Student: The target is glutamyl-tRNA reductase from Lentilactobacillus, possibly just one domain: MFVIYIGLDFKKLPLDIRENFVFSKSELPAANSALNSEKSILENVILSTCNRTEIYAVVDQIHTGQYYLKRFLARWFNVSLKEIEKFGSYSIKTGRDYSFI

The starting binder is an antibody Fv, numbered sequentially along each chain: VH: DVQLQESGPSLVKPSQTLSLTCSVTGDSVSSRDWSWIRKFPGNRLEYMGYVDMRGITTYNPSLKSRISITRDTSKNQYYLDLNSVTTEDTATYYCANYNAVYWGQGTLVTVSA VL: DIVLTQSPATLSVTPGNSVSLSCRASQSVKRFLHWYQQKSHESPRLLIKYATILMSGIPSRFSGSGSGTDFTLSINSVETEDFGMYFCQQTNSEPLTFGGGTKLEIK

Predicted complex (target, then binder):
Amino acid sequence: MFVIYIGLDFKKLPLDIRENFVFSKSELPAANSALNSEKSILENVILSTCNRTEIYAVVDQIHTGQYYLKRFLARWFNVSLKEIEKFGSYSIKTGRDYSFI
Amino acid sequence: DVQLQESGPSLVKPSQTLSLTCSVTGDSVSSRDWSWIRKFPGNRLEYMGYVDMRGITTYNPSLKSRISITRDTSKNQYYLDLNSVTTEDTATYYCANYNAVYWGQGTLVTVSA
Amino acid sequence: DIVLTQSPATLSVTPGNSVSLSCRASQSVKRFLHWYQQKSHESPRLLIKYATILMSGIPSRFSGSGSGTDFTLSINSVETEDFGMYFCQQTNSEPLTFGGGTKLEIK
């Protein structure tokens, strides 16, 4: 069981897609539920502010989990997977670190 | 920005293969998941299948033995092949991205002798 | 396959009145239920994603509610441009499926 992270810094996004990477407060329950339904995603939390969107996920496999996390974002925001990969900041935490959920 | 355009024959004979092209502009065909959806006479919609960015396909089981969805990144196109058509395959065929925000205009394909 | 049953099949309404369209799933689709509009001679248009989230550019007279198996699309003060077909779609389970549609016609 692993913890993965993706961050999207809105200052690094092209203007035409920047507005599409914000989760409103009213969207967050549906977005968290949709992400939790993706393969390999066991637990998740979405943090979205005016400056960036951050997602933490507990996954059963790192590479599979990263793919489905990125696919969720691409599908939710209607952007290409390459744009998610280009503009996202990624990290992986190993072991039983589960404190953010 | 993203535009989709279907092309192909409007008339196909029974037992032949229906082949359609979707031309994509404003995005790379390799960067998104792309689907085919058809609308029958009587306004019934069917999700036929999609190809994901990895090139992996998912087909409606009702069509799995007859359907093929492929891509050509050099032409920025993706394709539908539907084998062994019958008059029951007469429909308007749409290309769309997976979450169906972008749709082509649709092309009517009639299957008749 | 998850069957989506839409009712009524046809709904006649005088402009200015409000309507509700039903979509019922044969098993839970959680919140993975989406609503489309298709006017005559046009491609379908996504109105509402994930049961309740209104798409950008869609008039606020449209709203969605429900979860699990019972879903509703509501149109407050129907306008003549709202005439057409309305479809629900689920993306909880493959194959992805559509409802049979509701025809909204102007009385």
């Amino acid at each position: 069981m692993f913890v993965i992270y993706i961050g999207l810094d809105f200052k690094k996004l092209p203007l035409d897609i920047r507005e599409n990477f914000v989760f409103s407060k009213s969207e967050l329950p549906a977005a968290n539920s949709a992400l939790n339904s993706e393969k390999s995603i066991l637990e998740n939390v979405i943090l979205s502010t005016c400056n960036r969107t951050e997602i933490y996920a507990v996954v059963d496999q790192i590479h599979t989990g990263q793919y489905y996390l990125k696919r969720f974002l691409a599908r939710w925001f209607n952007v290409s997977l390459k744009e998610i990969e280009k503009f996202g900041s990624y990290s992986i935490k190993t072991g039983r670190d589960y404190s953010f959920i | 920005d993203v535009q989709l355009q279907e092309s192909g024959p409007s008339l196909v004979k029974p037992s032949q293969t229906l082949s359609l092209t979707c031309s994509v502009t404003g995005d790379s065909v390799s960067s998104r998941d792309w689907s085919w959806i058809r609308k029958f006479p009587g306004n019934r919609l069917e999700y036929m299948g999609y190809v994901d960015m990895r090139g992996i396909t998912t087909y409606n089981p009702s069509l799995k033995s007859r359907i093929s969805i492929t891509r050509d990144t050099s032409k920025n196109q993706y394709y539908l092949d539907l084998n062994s058509v019958t008059t029951e395959d007469t429909a308007t065929y749409y290309c769309a991205n997976y979450n169906a925000v972008y749709w082509g205009q649709g092309t009517l394909v009639t299957v008749s002798a | 396959d998850i069957v989506l049953t839409q009712s009524p099949a046809t709904l006649s309404v005088t402009p200015g009145n409000s309507v509700s369209l039903s979509c019922r799933a044969s098993q839970s689709v959680k919140r993975f239920l989406h609503w489309y509009q298709q006017k005559s001679h046009e491609s379908p248009r996504l109105l509402i994603k994930y049961a309740t989230i209104l798409m950008s550019g869609i008039p606020s007279r449209f709203s969605g509610s429900g979860s699990g198996t019972d879903f509703t699309l509501s149109i407050n003060s129907v306008e003549t441009e709202d005439f057409g077909m309305y479809f629900c779609q689920q993306t909880n389970s493959e194959p992805l499926t559509f409802g049979g549609g509701t025809k909204l016609e102007i009385k």

Where do they meet?

Tutor: On a mostly helical surface of the target. VL faces E27, A30, A34, S37 and W76, while VH faces Y67, R75, the loop from N78 to S80, and L81. Every structure and outcome here is a computed prediction, with no measurement behind it. We compare each variant with the template, the best design so far.

Student: Take VH Y to F at position 50 and Y to R at 98. Y50 grazes the target's R75, and Y98 rests against it.

Tutor: The pair is predicted to impair binding severely, leaving no reliable pose. An arginine beside R75 could be repelled, though the mutations are not separated.

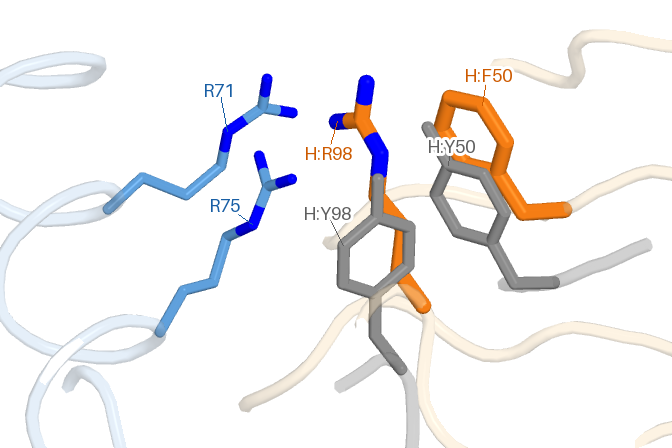
VH Y to R at position 98 and Y to F at 50 near target R71 and R75, with old side chains gray, new ones orange and target residues blue. The close-ups each come from a single predicted structure, whose polar contacts are dashed; a bond that most other predictions lack is treated as absent in the text.

Student: What about VH S to F at position 31, M to Q at 53 and R to N at 54, plus VL I to Y at 53? In that order, the old residues contact target S80 and L81; L81; Y67; and E27 and W76.

Tutor: It ranks far lower, and its placement is uncertain. Losing methionine's nonpolar contact with L81 is one possible cost.

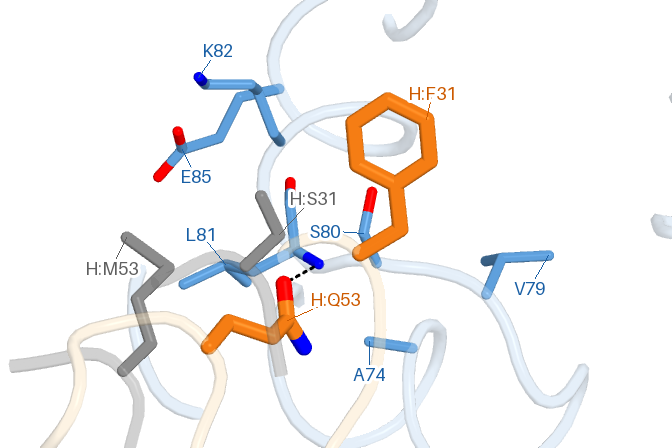
VH M to Q at position 53 and S to F at 31, with target A74, S80 and L81.

Student: Next, VH D to Y at position 52, N to K at 97 and N to L at 99, with VL K to R at 30. D52 skims target Y67, N97 hydrogen-bonds to N78, N99 to R75's backbone, and K30 brushes S37.

Tutor: This underperforms badly in silico, without a dependable pose. Leucine cannot make asparagine's side-chain hydrogen bond, but any of these mutations could contribute.

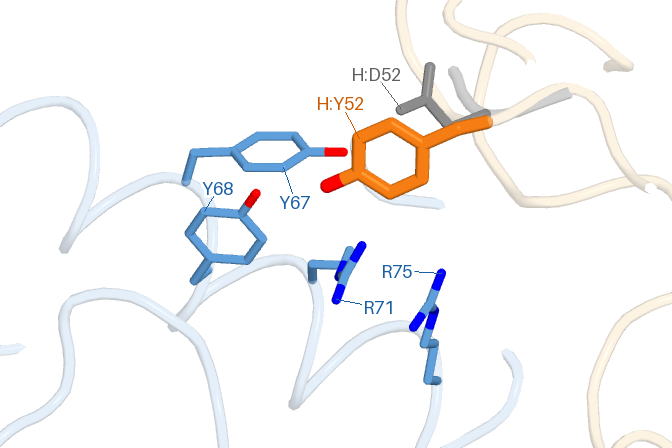
VH D to Y at position 52, overlaid on the template's pose near target Y67, Y68 and R71.

Student: Consider VH D to G at position 33 and V to I at 101, with VL R to Y at 31 and F to Y at 32. D33 forms a salt bridge with target R75, V101 touches N78, R31 touches A30, and F32 covers A34 and S37.

Tutor: Predicted binding falls sharply, and no clear arrangement emerges. Glycine forfeits the salt bridge, which may be part of the reason.

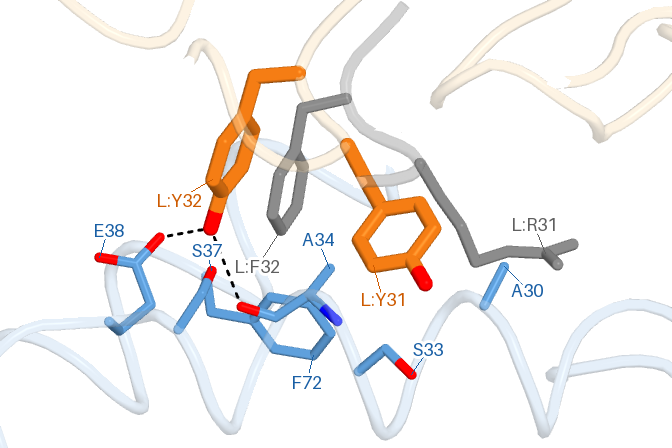
VL F to Y at position 32 and R to Y at 31, with target A30, A34 and S37.

Student: And VL R to Y at position 31, F to L at 32, K to N at 49 and Y to L at 50? R31 and F32 contact the target as before. K49 lies against W76 and hydrogen-bonds to its backbone, while Y50 touches A34 and W76.

Tutor: That ranks much lower, with the pose unresolved. Perhaps leucines cover the helix less well than rings, or asparagine cannot reach W76.

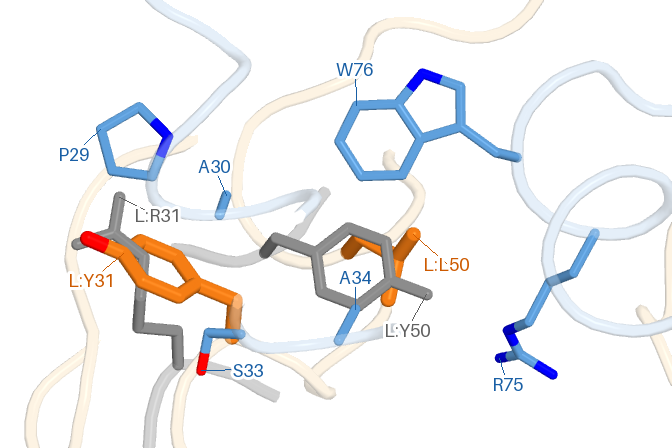
VL Y to L at position 50 and R to Y at 31, with target A30, A34 and W76.

Student: How about VL K to D at position 49 and I to E at 53? Both old residues touch target W76, and I53 also meets E27.

Tutor: They are predicted to impair binding greatly, and no trustworthy pose remains. Adding acids near the acidic E27 plausibly causes repulsion.

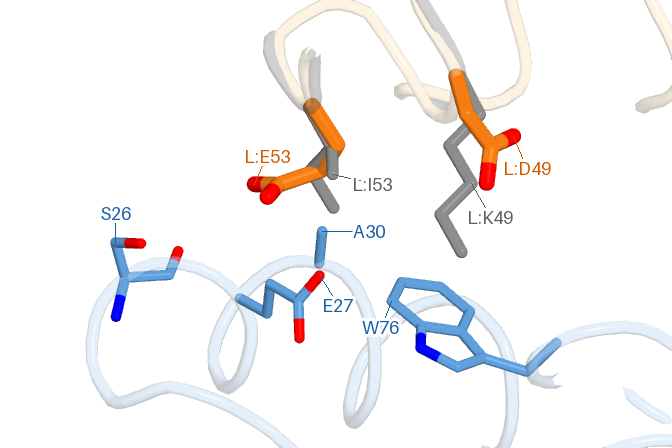
VL I to E at position 53 and K to D at 49, overlaid on the template's pose near target E27 and W76.

Student: Now VH S to T at position 30, with VL K to R at 30, Y to F at 50 and I to P at 53. S30 grazes target K82 and K30 grazes S37. Y50 and I53 flank W76, also touching A34 and E27 respectively.

Tutor: The variant ranks lower. T30 has no stable contact, R30 hydrogen-bonds to S37, and F50 keeps A34 and W76 while adding A30. P53 retains E27 but loses W76, a loss that may outweigh the gains.

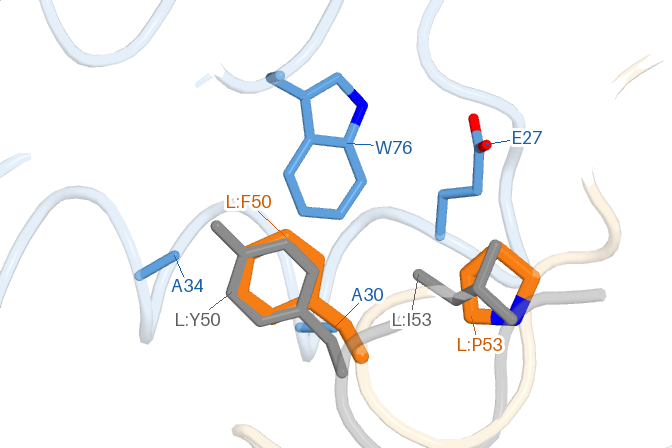
VL Y to F at position 50 and I to P at 53, with target E27, A30, A34 and W76.

Student: What of VH S to D at position 30, D to I at 52 and Y to W at 102, plus VL F to M at 32? S30 and D52 lightly touch target K82 and Y67, Y102 hydrogen-bonds to N78, and F32 covers A34 and S37.

Tutor: It underperforms heavily in silico. With its position on the target uncertain, contacts cannot tell us why.

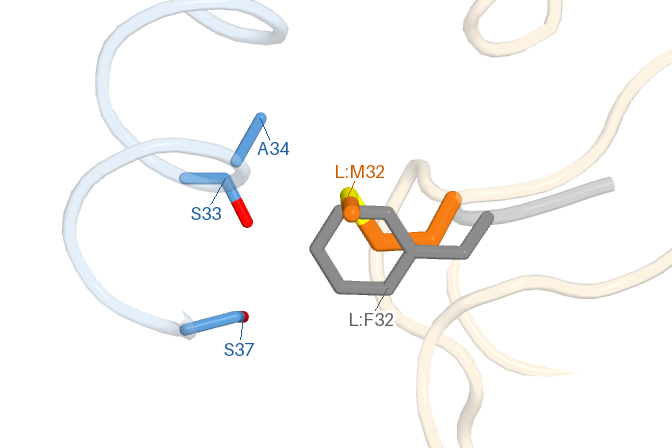
VL F to M at position 32, with target S33, A34 and S37.

Student: Suppose VH takes D to N at position 52 and R to W at 54, and VL takes R to I at 31 and I to T at 53. D52 skims target Y67, R54 hydrogen-bonds to it, R31 touches A30, and I53 meets E27 and W76.

Tutor: The ranking drops steeply, with no convincing pose. Threonine offers W76 less nonpolar surface, but the cause is not isolated.

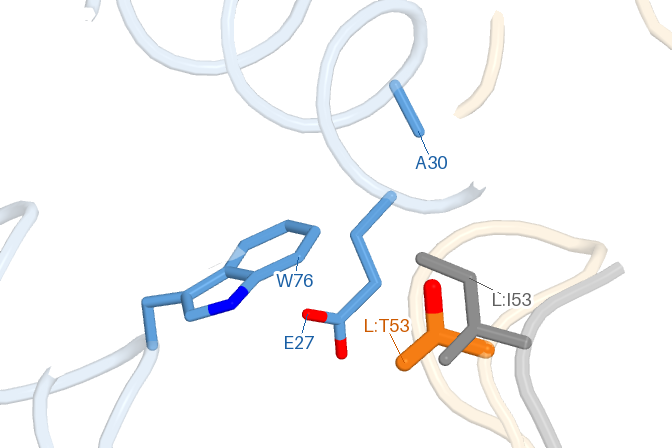
VL I to T at position 53, with target E27, A30 and W76.

Student: What does VL R to Y at position 31 do alone? The arginine touches target A30.

Tutor: It is predicted to improve binding and becomes the template. Y31 contacts both P29 and A30, whose small nonpolar side chains probably suit a ring better than a charge. Elsewhere, VH M53 gains contact with target Y67, R54 hydrogen-bonds to Y68, and N99 settles against R75. VH R32 loses its bond to N78's backbone, and VL K49 no longer lies against W76. A helpful mutation was evidently masked in the earlier combinations.

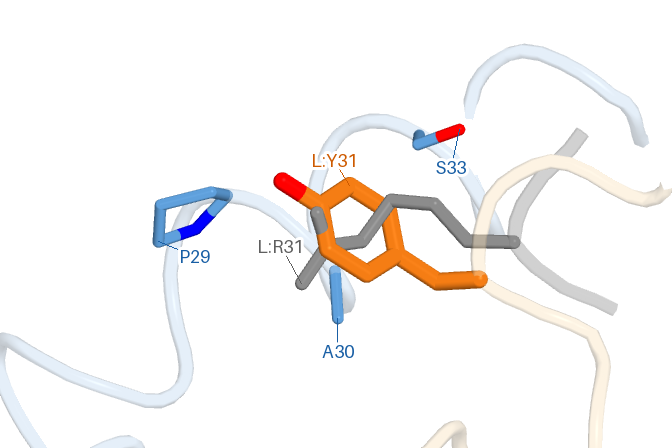
VL R to Y at position 31, with target P29, A30 and S33.

Student: Then VL F to Y at position 32? In this template, F32 covers target S33, A34 and S37.

Tutor: It ranks far lower. Y32 hydrogen-bonds to A34's backbone and still touches A34 and S37, but loses S33. VL Y31 also loses P29, and VH N99 its close fit against R75. The hydroxyl may displace a snug ring, which could also explain the earlier variant containing both tyrosines.

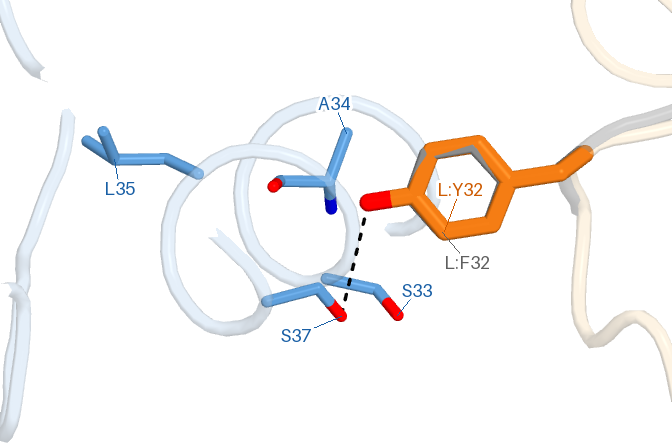
VL F to Y at position 32, with target S33, A34 and S37.

Student: And VL I to D at position 53, where isoleucine touches target E27 and W76?

Tutor: This is predicted to impair binding strongly. D53 loses W76 and sits close to the like charge of E27. Repulsion and lost nonpolar contact probably both matter, consistent with the earlier glutamate variant.

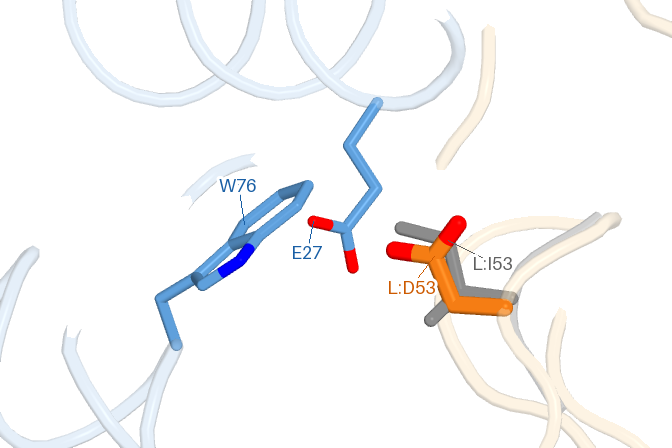
VL I to D at position 53, with target E27 and W76.

Student: Take VH D to S at position 27, D to V at 52 and R to W at 54, with VL K to V at 49. D27 and D52 brush target S80 and Y67. R54 touches Y67 and hydrogen-bonds to Y68, and K49 bonds to W76's backbone.

Tutor: The set underperforms by a wide margin in silico and has no settled pose. Removing the long hydrogen-bond donors R54 and K49 might contribute.

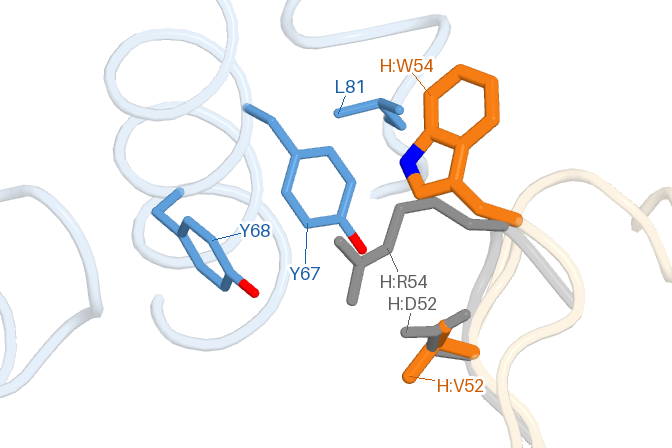
VH R to W at position 54 and D to V at 52, overlaid on the template's pose near target Y67 and Y68.

Student: What about just VH D to Y at position 52? The aspartate only skims target Y67.

Tutor: It ranks far lower, and the pose becomes unreliable. Such a faint contact does not explain that. Every variant replacing D52 fares poorly, even with similarly sized asparagine, so it may support its own loop, though only tyrosine is tried alone.

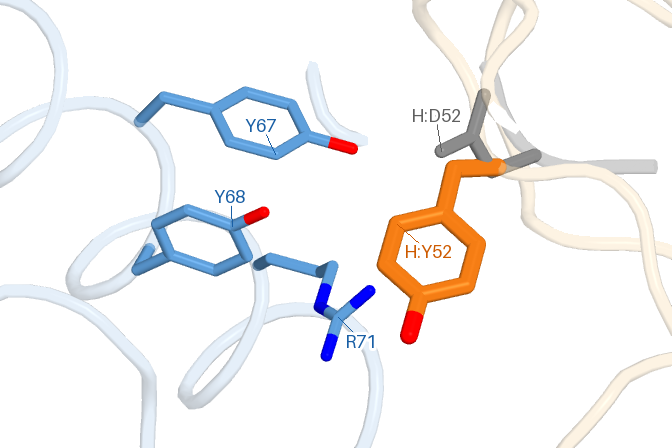
VH D to Y at position 52, with target Y67, Y68 and R71.

Student: Next, VH D to V at position 27 and Y to L at 98. D27 grazes target S80, and Y98 rests against R75.

Tutor: Predicted binding is greatly impaired, with no credible placement. Both variants replacing Y98 suffer, suggesting that R75 favors an aromatic neighbor, but each carries another mutation.

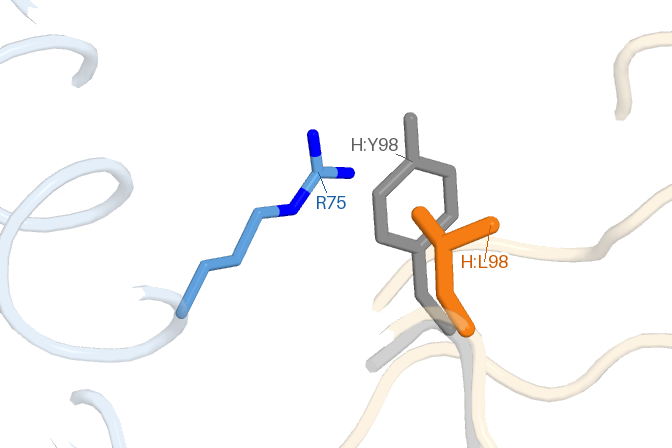
VH Y to L at position 98, with target R75.

Student: Consider VH S to G at position 31 and N to T at 99. S31 makes a backbone-to-backbone hydrogen bond with target L81. N99 touches R75 and bonds to its backbone.

Tutor: The pair outperforms the template in silico and replaces it. G31 keeps the L81 bond, which needs no side chain. T99 stays against R75 but hydrogen-bonds to N78 instead, and VH R32 regains its bond to N78's backbone. A better fit around that loop is plausible, though neither mutation earns the credit alone.

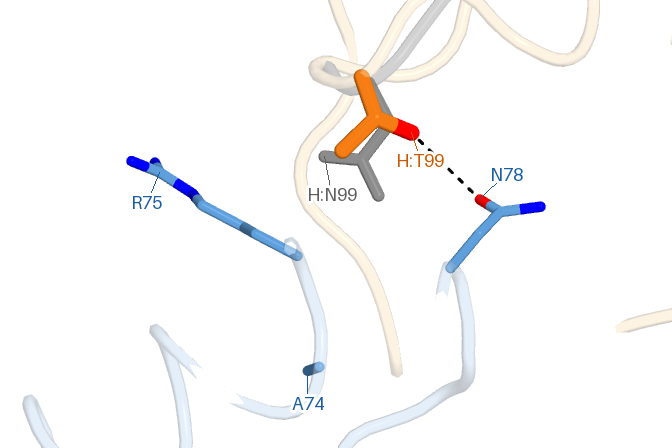
VH N to T at position 99, with target A74, R75 and N78.

Student: Now VH V to I at position 29, R to W at 32, D to E at 33 and M to F at 53. V29 has no stable target contact. R32 hydrogen-bonds to N78 and touches V79 and S80, D33 pairs with R75, and M53 meets Y67, R71 and L81.

Tutor: This ranks higher and becomes the template. I29 remains out of contact, W32 lies along N78, V79 and S80, E33 keeps the salt bridge, and F53 adds A74 to methionine's contacts. VH G31 gains a backbone bond to S80, while N97 and Y102 lose their bonds to N78. Broader aromatic coverage may compensate, but the individual effects are unknown.

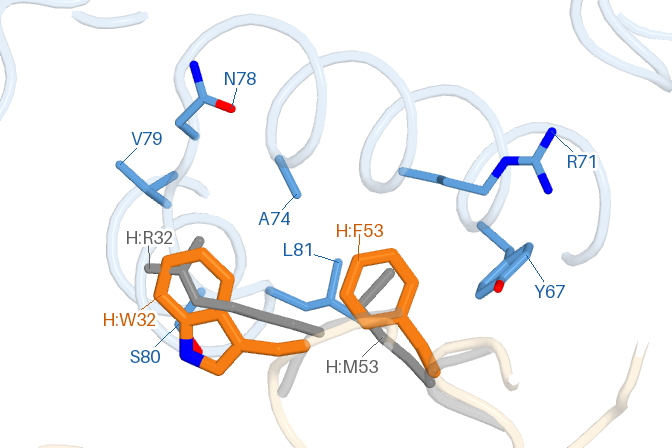
VH M to F at position 53 and R to W at 32, with target Y67, R71, A74 and N78 through L81.

Student: And VH G to Q at position 31 with W to R at 32? G31 bonds through its backbone to target S80 and L81, and W32 covers N78 through S80.

Tutor: It ranks about level, so the template stays. Q31 keeps the L81 bond, loses the S80 bond, and touches K82, bonding to its backbone. R32 bonds to N78's backbone and contacts V79 and S80, and VH N97 regains its bond to N78. These polar gains may simply offset the losses.

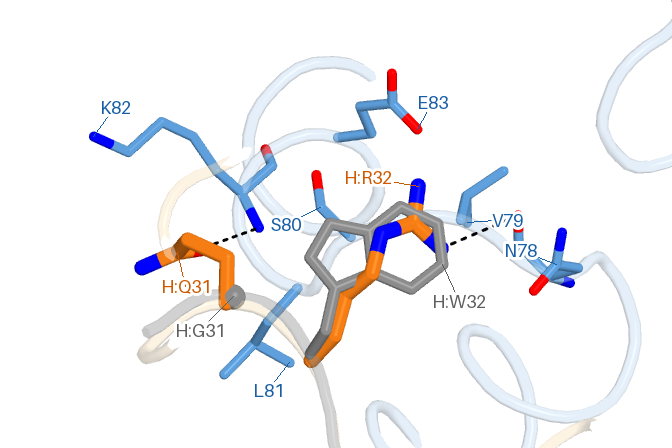
VH W to R at position 32 and G to Q at 31, with target N78 through K82.

Student: Which design is best overall?

Tutor: The one carrying VL Y31 with VH I29, G31, W32, E33, F53 and T99. It ranks far higher than the start, and its predicted interface is confident: VH: DVQLQESGPSLVKPSQTLSLTCSVTGDSISGWEWSWIRKFPGNRLEYMGYVDFRGITTYNPSLKSRISITRDTSKNQYYLDLNSVTTEDTATYYCANYTAVYWGQGTLVTVSA VL: DIVLTQSPATLSVTPGNSVSLSCRASQSVKYFLHWYQQKSHESPRLLIKYATILMSGIPSRFSGSGSGTDFTLSINSVETEDFGMYFCQQTNSEPLTFGGGTKLEIK

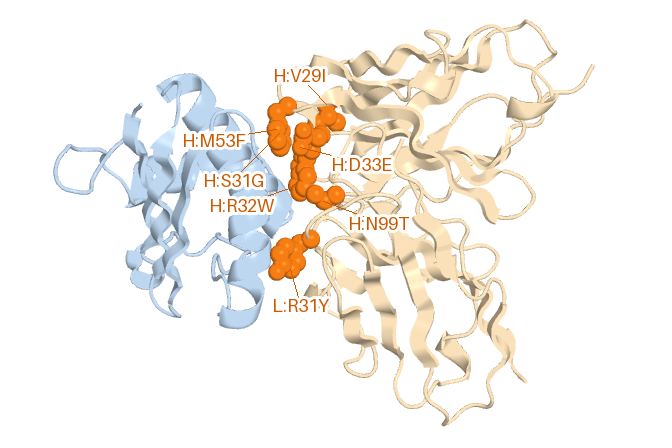
The final complex, with the target pale blue, the binder pale orange and side chains differing from the start as orange spheres.

Student: So what does this target want from a binder?

Tutor: In VL, the predictions favor rings along the target's helix: tyrosine at 31 over P29 and A30, and phenylalanine at 32 over A34 and S37. Around W76, they favor keeping K49 for its backbone bond and Y50 and I53 for nonpolar contact.

In VH, the favored designs meet target R75 with an acid at 33 and tyrosine at 98. Phenylalanine at 53 spans Y67 to L81, with R54 alongside. The target's loop is met by T99 and V101 at N78, by tryptophan or arginine at 32, and by the backbone of position 31 at L81. These VH preferences come largely from combined mutations, so they are less certain.

The predictions argue most clearly against an acid at VL 53 beside E27, an added hydroxyl at VL 32, and tyrosine in place of VH D52.